# Notebook: a minibinder against a DUF2262 domain protein

## The starting design

The target was a bacterial protein containing a DUF2262 domain, a family named as a domain of unknown function; the sequence used may be only part of the full protein. The binder was a 91-residue minibinder. No binding was ever measured: the structures and the effects described here are all output of a structure prediction model.

Target sequence: MSDIVIEKINWLNDNKDKIIDIFMEENGHYVDVINEMIESGDFKADKRISEKEFVRSLFVNNVTMYVKGSETDFCLDLEVEPDYLLGHLAYMEIDSEYEVEFCGMNG

Starting binder sequence: RDDELTYTYRRDKERKRVSPDGRKVEMEVDLIDEETGKIFTFLLVIEYDDEEGEFRVSPEPIGGRLSFEELEVLIVPLEVLIDYYREVRRQ

The predicted pose of the binder on its target:
């Protein structure tokens, strides 16, 4: 059990860019949405945001690993601060073959 | 400069809970970054699910947030939790 859990955390640390790329494929449009809201005054900010600033706002609320023998699926609950996802939480899964999937939004 | 993170954690027996059947172990852990003084607090949970025949392992930040650059902080507390779980299950 312990070796596979540690292996998965190490994989996450080594593959952040892959996870972020898939997150941005699904959610990168929020950059444009937020910038339109900043210009209209519907989102309070000093200036427009870049994709880099959007990505930097991303953080992990929770990691859950499901371990059955040598198989491990794990789930990431992601959030942003400032609230560029407009109150939503993002949910992503990584399967035992390290295939990353964006699963949707909560909230 | 090496890539390893250096943290000091506090152990306190009052921060640990075991379910009556021994299938769920919870532990609160504080990790202190010795260079910056930043504190990460986690609730660590291991639970065996009889119906699915699997373990659920859930490090959950309490009152704090992890950036993607901070995920490495999970390694040491997960090792501690797993070692503790093994001790509980051996008794």
């Amino acid at each position: 059990m312990s070796d596979i859990v540690i292996e998965k955390i190490n994989w996450l640390n080594d593959n952040k860019d892959k996870i972020i790329d898939i997150f941005m494929e699904e959610n990168g449009h929020y950059v444009d949405v937020i910038n339109e809201m900043i210009e209209s005054g519907d989102f309070k900010a000093d200036k427009r945001i870049s994709e880099k600033e959007f990505v930097r706002s991303l953080f992990v609320n929770n990691v859950t690993m499901y371990v059955k023998g040598s198989e491990t699926d794990f789930c990431l609950d992601l959030e942003v601060e400032p609230d560029y996802l407009l109150g939503h939480l993002a949910y992503m899964e990584i399967d035992s073959e390290y295939e990353v999937e964006f699963c949707g939004m909560n909230g | 400069r090496d890539d390893e993170l250096t943290y000091t954690y506090r152990r306190d027996k009052e921060r640990k809970r075991v379910s009556p059947d021994g299938r769920k172990v919870e532990m609160e852990v504080d990790l202190i970054d010795e260079e910056t003084g930043k504190i990460f607090t986690f609730l660590l949970v291991i639970e065996y699910d009889d119906e699915e025949g699997e373990f659920r392992v859930s490090p959950e930040p309490i009152g704090g947030r992890l950036s993607f650059e901070e995920l490495e902080v999970l390694i040491v507390p997960l090792e501690v939790l797993i070692d503790y779980y093994r001790e509980v299950r051996r008794q």

In the starting model, the binder's strand 4 lay beside a target strand. Binder Phe55 and Val57 formed backbone hydrogen bonds with target Val67 and Met65, and Leu66, in the loop after the strand, did the same with target Val60. Binder helix 1 covered a mostly greasy surface: Phe68 lay against target Ile19, Leu58, Val60 and Leu78, while Leu71, Leu74, Ile75, Leu78 and Ile82 met residues of the target's helices, among them Val5, Ile9 and Leu12. Charged and polar contacts sat around this core, including Arg65 with target Glu81 and Arg86 with target Ser2.

Each variant was built on the baseline, the best design so far, and replaced it only when predicted to be better.

## The loop and the end of strand 4

The first variant was p.Arg65Leu. In the loop, binder Arg65 rested on target Phe59 and formed a salt bridge with target Glu81. The binder with this replacement was predicted to match the baseline, which kept Arg65. Leu65 gave up the salt bridge but stayed on Phe59, where binder Ser67 joined it. Greasy contact with the aromatic ring may have offset the lost charge pair.

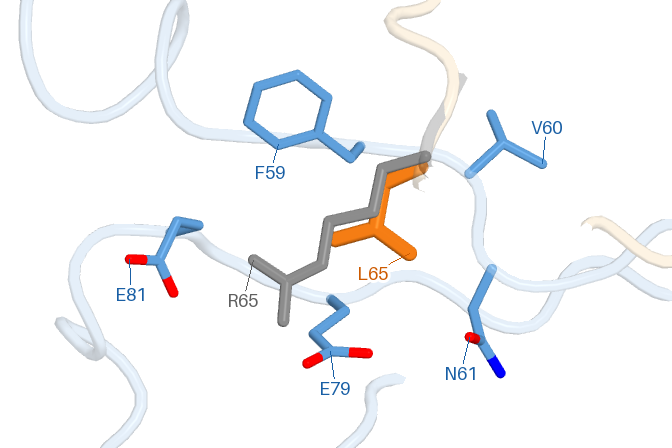
Close-up of p.Arg65Leu, with the old side chain in gray, the new one in orange and target residues including Phe59, Glu79 and Glu81 in blue. The close-ups each come from a single predicted structure, whose polar contacts are dashed; the text follows the consensus of the predictions, so the two can differ.

Next came p.Arg56Lys/p.Leu66Ala/p.Phe68Trp/p.Leu78Glu. Arg56 had touched target Thr64 and Tyr66; Leu66 held its backbone bond to Val60; Phe68 sat in its greasy pocket and made a backbone hydrogen bond to target Lys16; Leu78 lay on target Val5 and Ile9. Carrying these four replacements, the binder was predicted to form a weaker interaction than the baseline, which was unchanged. None of the new side chains could be placed reliably, so the contacts cannot say which did the harm. A charged Glu78 facing greasy residues is one plausible contributor.

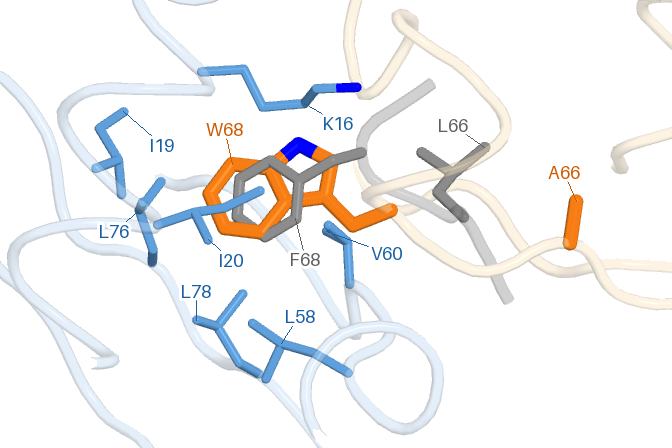
Close-up of p.Leu66Ala and p.Phe68Trp, with target residues including Lys16, Ile19, Leu58 and Val60.

The p.Glu60Arg variant changed a strand 4 residue that only grazed target Asn62. With it introduced, binding was predicted to improve, and Arg60 was carried forward into the baseline. Arg60 made fuller contact with Asn62, and binder Glu69 gained a salt bridge with target Lys16. The longer side chain probably reaches polar Asn62 better.

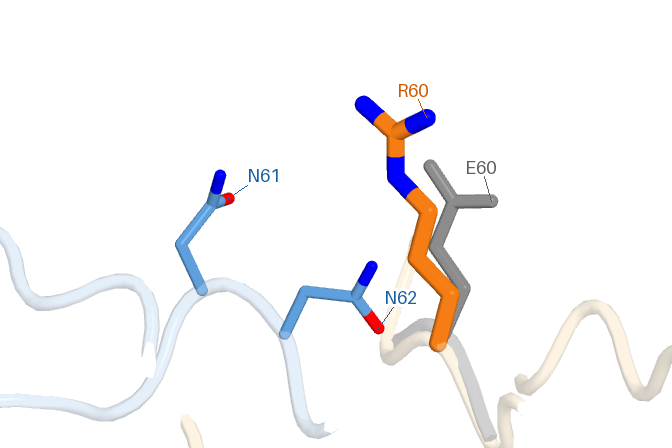
Close-up of p.Glu60Arg beside target Asn61 and Asn62.

In p.Leu66Phe, the loop residue being replaced paired with target Val60 through its backbone and also touched it with its side chain. The replacement was predicted to leave the binder less potent than the baseline, so Leu66 stayed. Phe66 kept both contacts. Nearby, Glu69 exchanged its salt bridge with target Lys16 for a backbone hydrogen bond to the same residue. The contacts explain little; the larger aromatic side chain may simply fit less well.

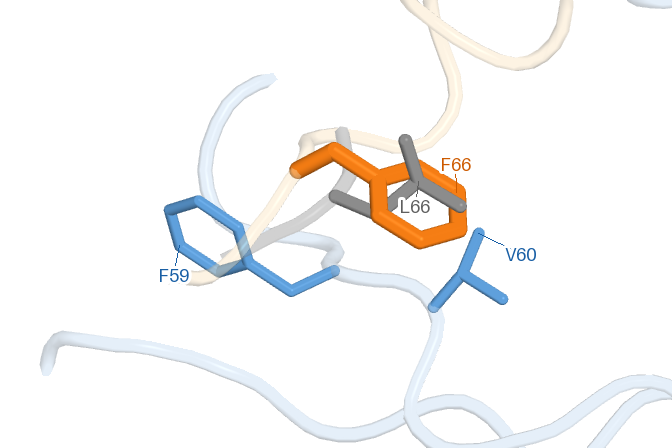
Close-up of p.Leu66Phe beside target Phe59 and Val60.

The p.Pro59Leu variant returned to strand 4, where Pro59 made only marginal contact with target Asn62, Val63 and Met65. The binder with this replacement was predicted to outbind the baseline, and Leu59 was carried forward. Leu59 formed a backbone hydrogen bond with Val63. Proline lacks the backbone N–H that other residues can use in strand pairing, which probably explains much of the change. Arg65 also gained a salt bridge with target Glu79, although Glu69 lost its own with Lys16.

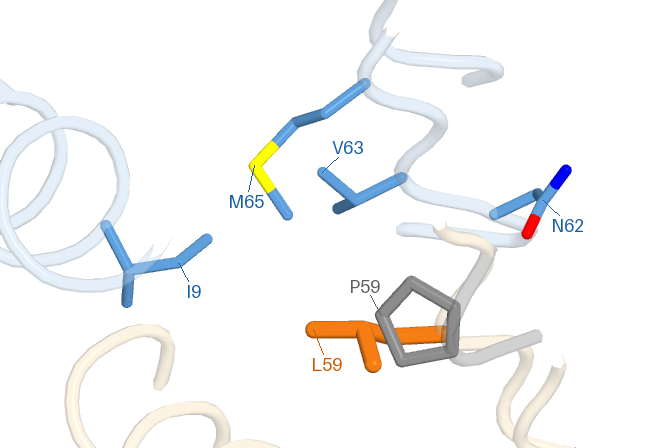
Close-up of p.Pro59Leu, with target Ile9, Asn62, Val63 and Met65.

## Helix 1 and the middle of strand 4

The p.Glu72Trp variant altered a helix residue that made a backbone hydrogen bond to target Asn13 and a salt bridge with target Lys16. Carrying it, the binder was predicted to interact about as strongly as the baseline, which kept Glu72. Trp72 retained the backbone bond and lost the salt bridge; Leu71 also left Lys16, and binder Ile46 left target Met1. The charge pair at 72 therefore seems to be worth little on its own.

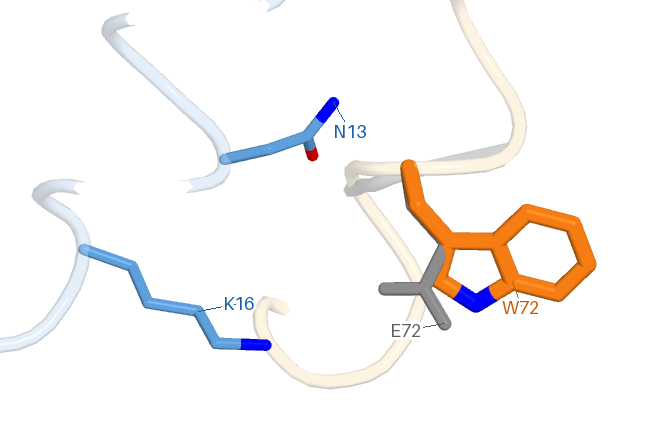
Close-up of p.Glu72Trp beside target Asn13 and Lys16.

The next variant was p.Glu54Phe/p.Val57Ala/p.Leu59Met/p.Glu72Ser. Glu54 lay on target Tyr66 and Lys68, Val57 met Met65 through backbone and side chain, Leu59 paired with Val63, and Glu72 held Asn13 and Lys16. If these replacements were introduced, binding was predicted to weaken, and none was kept. Phe54 held its contacts and Met59 added side-chain contact with Val63, but Ala57 kept only its backbone bond and Ser72 lost the target altogether. Smaller side chains at 57 and 72 may have cost contact, though the four effects cannot be separated.

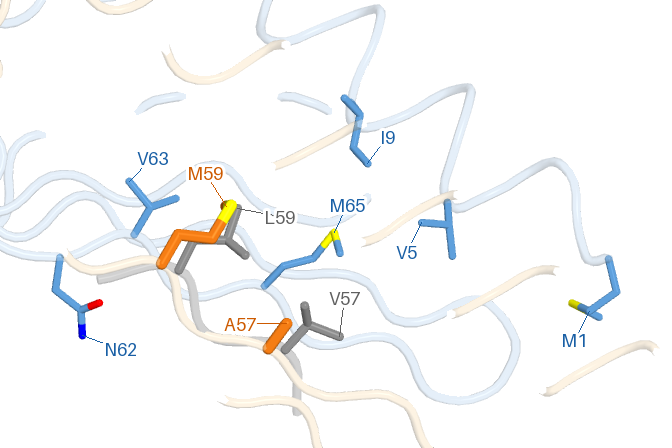
Close-up of p.Val57Ala and p.Leu59Met, with target residues including Val5, Ile9, Val63 and Met65.

In p.Leu59Phe/p.Arg60Tyr/p.Leu66Met/p.Ile75Glu, the residues replaced were Leu59 on Val63, Arg60 on Asn62, Leu66 on Val60, and Ile75 on target Ile6 and Ile9. The combination was predicted to make the binder less potent than the baseline, which did not change. Phe59 kept the backbone bond and reached Ile9, and Tyr60 still touched Asn62. Met66 kept only its backbone bond, while Glu75 remained against the two isoleucines. A charge set against greasy side chains is a likely penalty, but this variant does not isolate it.

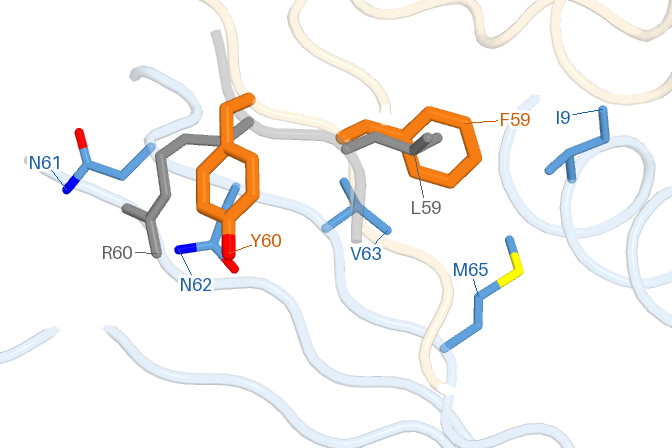
Close-up of p.Leu59Phe and p.Arg60Tyr, with target residues including Ile9, Asn62 and Val63.

The p.Arg60Leu variant tested the Asn62 contact alone. The binder with this replacement was predicted to underperform the baseline, so Arg60 remained. Leu60 still touched Asn62, but binder Ser58 lost its hydrogen bond to that residue and Leu74 lost Ile9. Leucine's side chain cannot hydrogen-bond, which probably makes it a poorer partner for a polar asparagine.

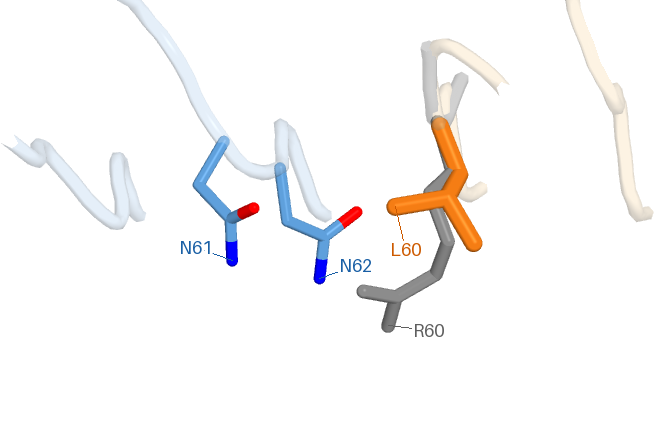
Close-up of p.Arg60Leu beside target Asn61 and Asn62.

## Loop, strand and helix side chains

In p.Arg65Ala, the arginine being replaced lay on Phe59 and formed salt bridges with target Glu79 and Glu81. Carrying the replacement, the binder was predicted to interact about as strongly as the baseline, which again kept Arg65. Ala65 touched only Phe59. As with leucine here, losing the charge pairs had little predicted cost, perhaps because they add little net strength.

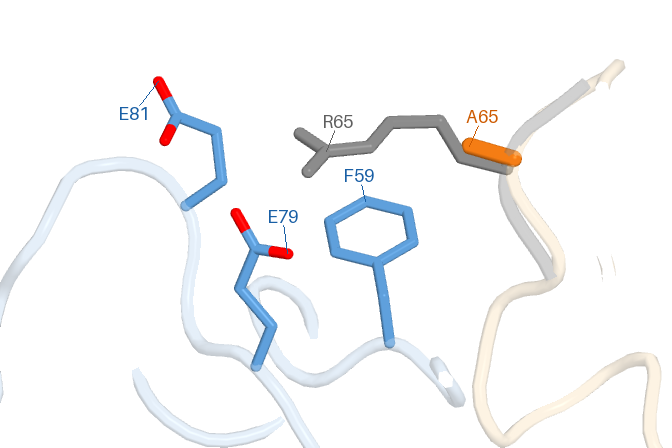
Close-up of p.Arg65Ala beside target Phe59, Glu79 and Glu81.

The next variant was p.Arg56Ala/p.Leu66Lys/p.Phe68Met/p.Leu78Phe. It replaced Arg56 on Thr64 and Tyr66, Leu66 on Val60, Phe68 in its greasy pocket, and Leu78 on Val5, Ile6 and Ile9. With all four introduced, binding was predicted to weaken, and the baseline stood. Ala56 kept only Tyr66, and Lys66 lost the backbone bond to Val60. Met68 stayed in the pocket and gained a backbone bond with Leu58; Phe78 shifted toward Val63 and Met65. Placing a charged lysine beside Val60 may have hurt, but the blame is shared.

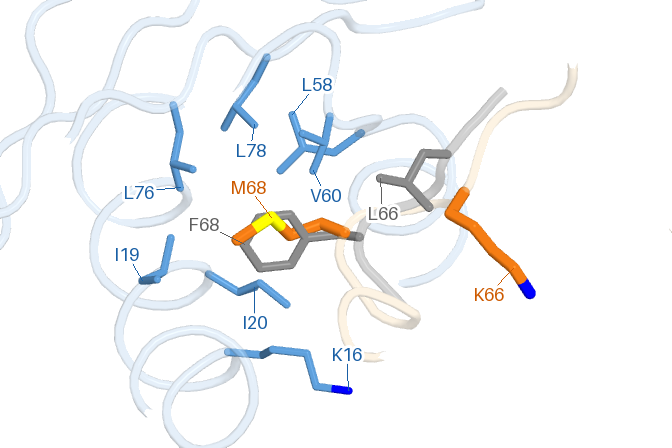
Close-up of p.Leu66Lys and p.Phe68Met, with target residues including Ile19, Ile20, Leu58 and Val60.

In p.Arg56Trp/p.Leu71Glu/p.Glu72Ala/p.Arg86Lys, Arg56 touched Thr64 and Tyr66, Leu71 lay on Leu12, Lys16 and Val60, Glu72 held Asn13 and Lys16, and Arg86 hydrogen-bonded to Ser2. The set was predicted to render the binder less potent than the baseline, and it was dropped. Trp56 kept Tyr66 alone, Glu71 kept only a backbone bond to Lys16, and Ala72 and Lys86 retained marginal contacts. Glu71 is a poor match for greasy Leu12 and Val60, a possible but unisolated cause.

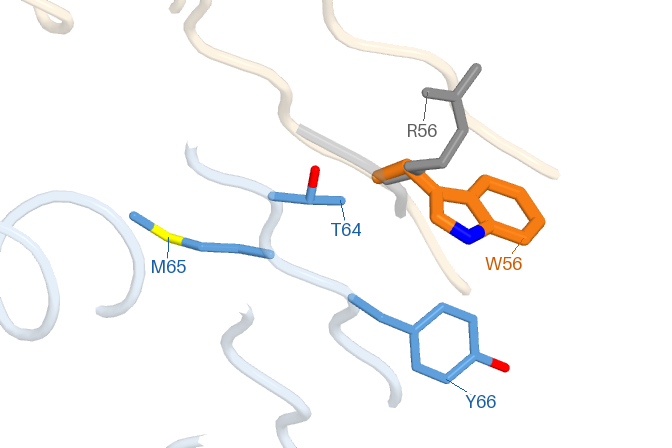
Close-up of p.Arg56Trp beside target Thr64, Met65 and Tyr66.

The p.Leu66Val variant made a smaller change at the Val60 contact. The binder with this replacement was predicted to match the baseline, which kept Leu66. Val66 preserved the backbone bond but lost the side-chain contact. Its side chain is still nonpolar, which may be enough at this spot.

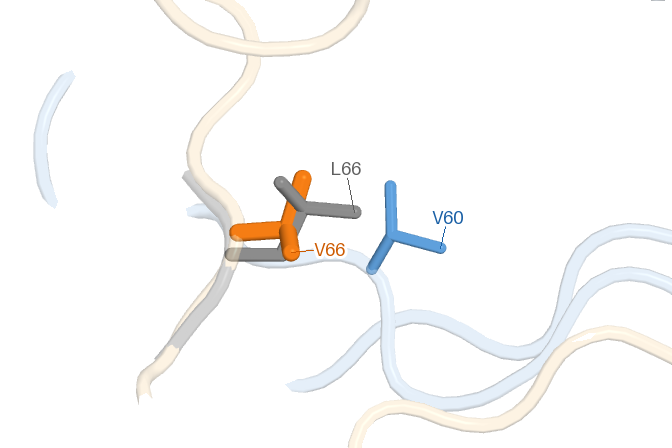
Close-up of p.Leu66Val beside target Val60.

## Along strand 4 and back to the helix

The p.Glu54Asp variant shortened a side chain that lay on target Tyr66 and Lys68. Carrying it, the binder was predicted to form an interaction equal to the baseline's, and Glu54 stayed. The Asp54 side chain hydrogen-bonded to the backbone of Val67, Lys68 and Gly69, but Tyr66 was lost, as was the backbone bond from binder Glu52 to Lys68. These gains and losses may have cancelled.

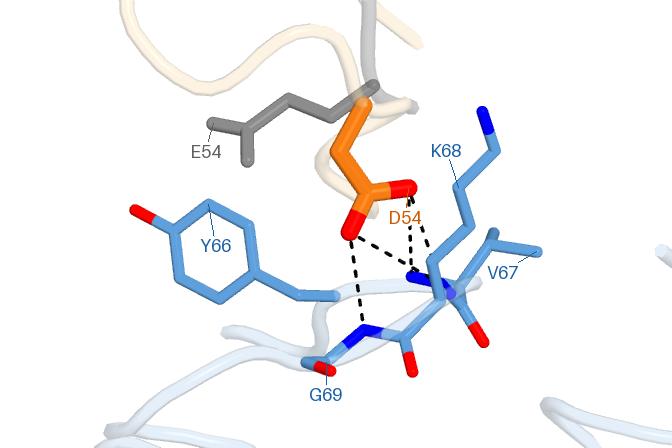
Close-up of p.Glu54Asp, with target Tyr66, Val67, Lys68 and Gly69.

In p.Pro61Tyr, the proline being replaced rested on target Asn61. If it was introduced, binding was predicted to weaken, so Pro61 remained. Tyr61 gained a backbone hydrogen bond with Asn61, while Leu66 lost its side-chain contact with Val60. The contacts do not clearly account for the result; the bulkier side chain may fit poorly.

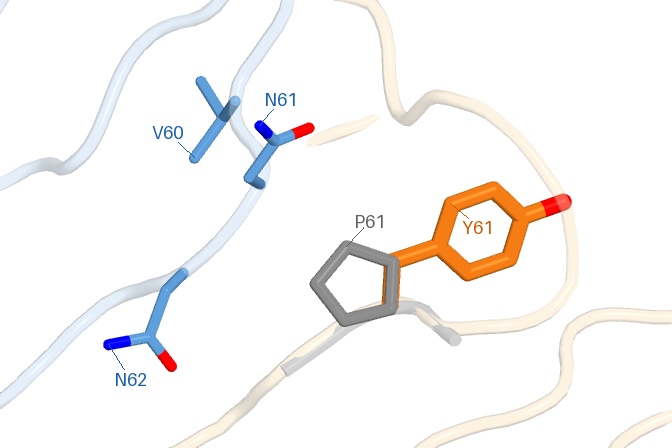
Close-up of p.Pro61Tyr beside target Val60, Asn61 and Asn62.

The next variant was p.Phe55Thr/p.Leu59Phe/p.Glu69Asp/p.Leu78Ala. Phe55 touched Met1 and paired with Val67, Leu59 paired with Val63, Glu69 hovered near Lys16, and Leu78 lay on Val5, Ile6 and Ile9. The combination was predicted to leave the binder as potent as the baseline, which was retained. Thr55 kept its backbone bond but lost Met1, and Ala78 only skimmed its former partners. Phe59 added contact with Val5 and Val63, which may have compensated.

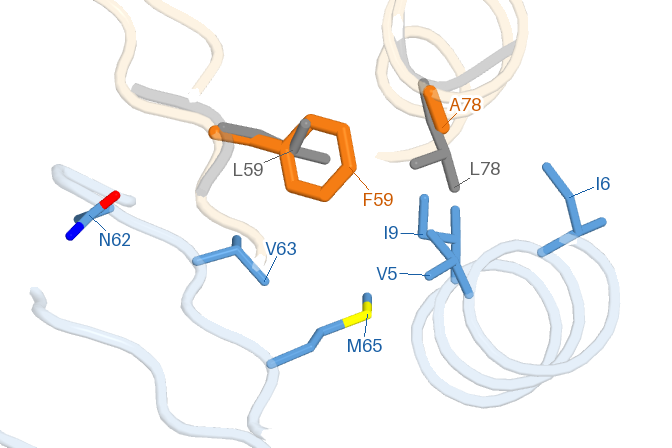
Close-up of p.Leu59Phe and p.Leu78Ala, with target residues including Val5, Ile6, Ile9 and Val63.

The p.Arg60Lys variant exchanged one basic residue for another against Asn62. The binder with this replacement was predicted to match the baseline, and Arg60 stayed. Lys60 still touched Asn62, and its side chain hydrogen-bonded to the backbone of Asn61. Both residues are long, positively charged and able to hydrogen-bond, which fits the similar outcome.

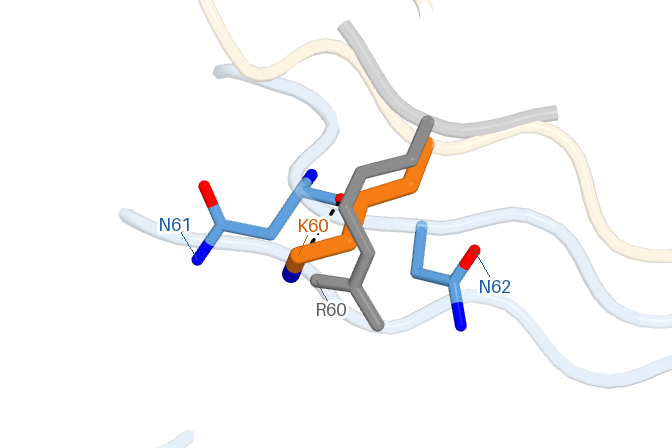
Close-up of p.Arg60Lys beside target Asn61 and Asn62.

The last variant was p.Tyr7Arg/p.Glu54Arg/p.Arg65Leu/p.Ile75Ser. Tyr7 had no lasting contact with the target, Glu54 lay on Tyr66 and Lys68, Arg65 held Phe59, Glu79 and Glu81, and Ile75 lay on Ile6 and Ile9. Carrying these replacements, the binder was predicted to form a stronger interaction than the baseline, and all four were carried forward. Arg7 still had no lasting contact, Arg54 kept both neighbors, Leu65 kept Phe59 and Glu81, and Ser75 only brushed Ile9. The contacts do not explain the gain, and no single replacement can be credited.

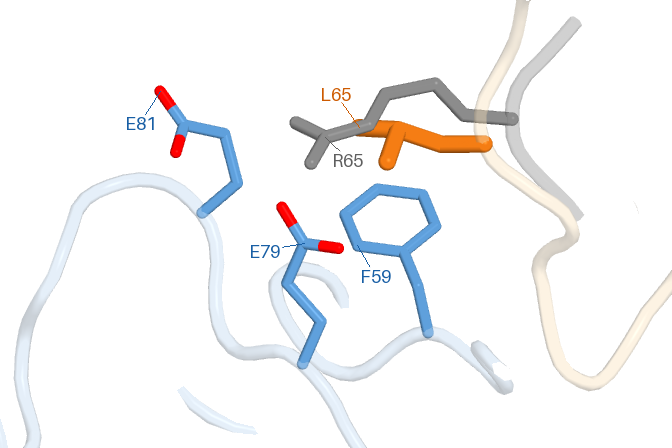
Close-up of p.Arg65Leu beside target Phe59, Glu79 and Glu81.

## The final design

The last variant was the overall best. It combined p.Tyr7Arg, p.Glu54Arg, p.Pro59Leu, p.Glu60Arg, p.Arg65Leu and p.Ile75Ser, and was predicted to bind far more strongly than the starting design.

Final binder sequence: RDDELTRTYRRDKERKRVSPDGRKVEMEVDLIDEETGKIFTFLLVIEYDDEEGRFRVSLRPIGGLLSFEELEVLSVPLEVLIDYYREVRRQ

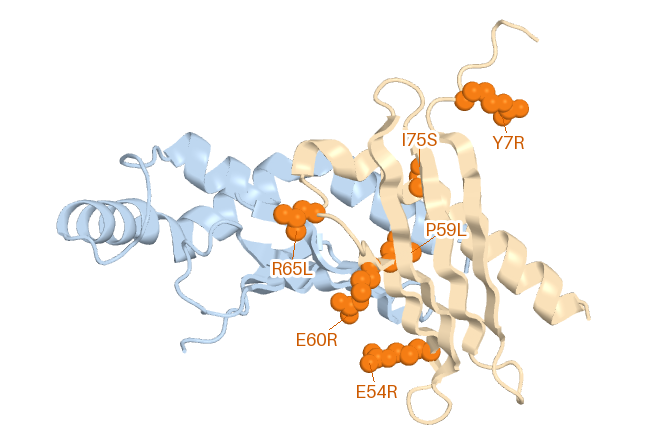
The whole final complex, with the target in pale blue, the binder in pale orange and the side chains that differ from the start as orange spheres.

## What this target wants from a binder

The predictions favor a strand that pairs with target residues 61 to 67. At binder position 59, leucine, which allows a backbone bond to Val63, was favored over proline. That is no rule for every proline, since Pro61 was favored over tyrosine.

At position 60, beside Asn62, the predictions favor a long basic side chain: arginine and lysine were level, while glutamate and leucine were weaker. Position 66, against Val60, suits a modest nonpolar residue such as leucine or valine, with phenylalanine disfavored.

Position 65 is forgiving, since arginine, leucine and alanine came out level when tested alone. Position 72 also tolerated tryptophan. Position 54 accepted aspartate, and arginine there was part of the best design, though its own effect is unknown.

On the helix, Phe68, Leu71 and Leu78 cover the target's greasy surface, and the safest reading is to keep them nonpolar. Glutamate at 71, 75 or 78 appeared only in weaker combinations, so the warning against buried charge is reasonable but not isolated. Contact size alone is no guide either: Ala78 was tolerated in one combination, and Ser75 belonged to the best design. Arg56 is also best left alone for now, as every variant that changed it was predicted to be weaker, always alongside other replacements.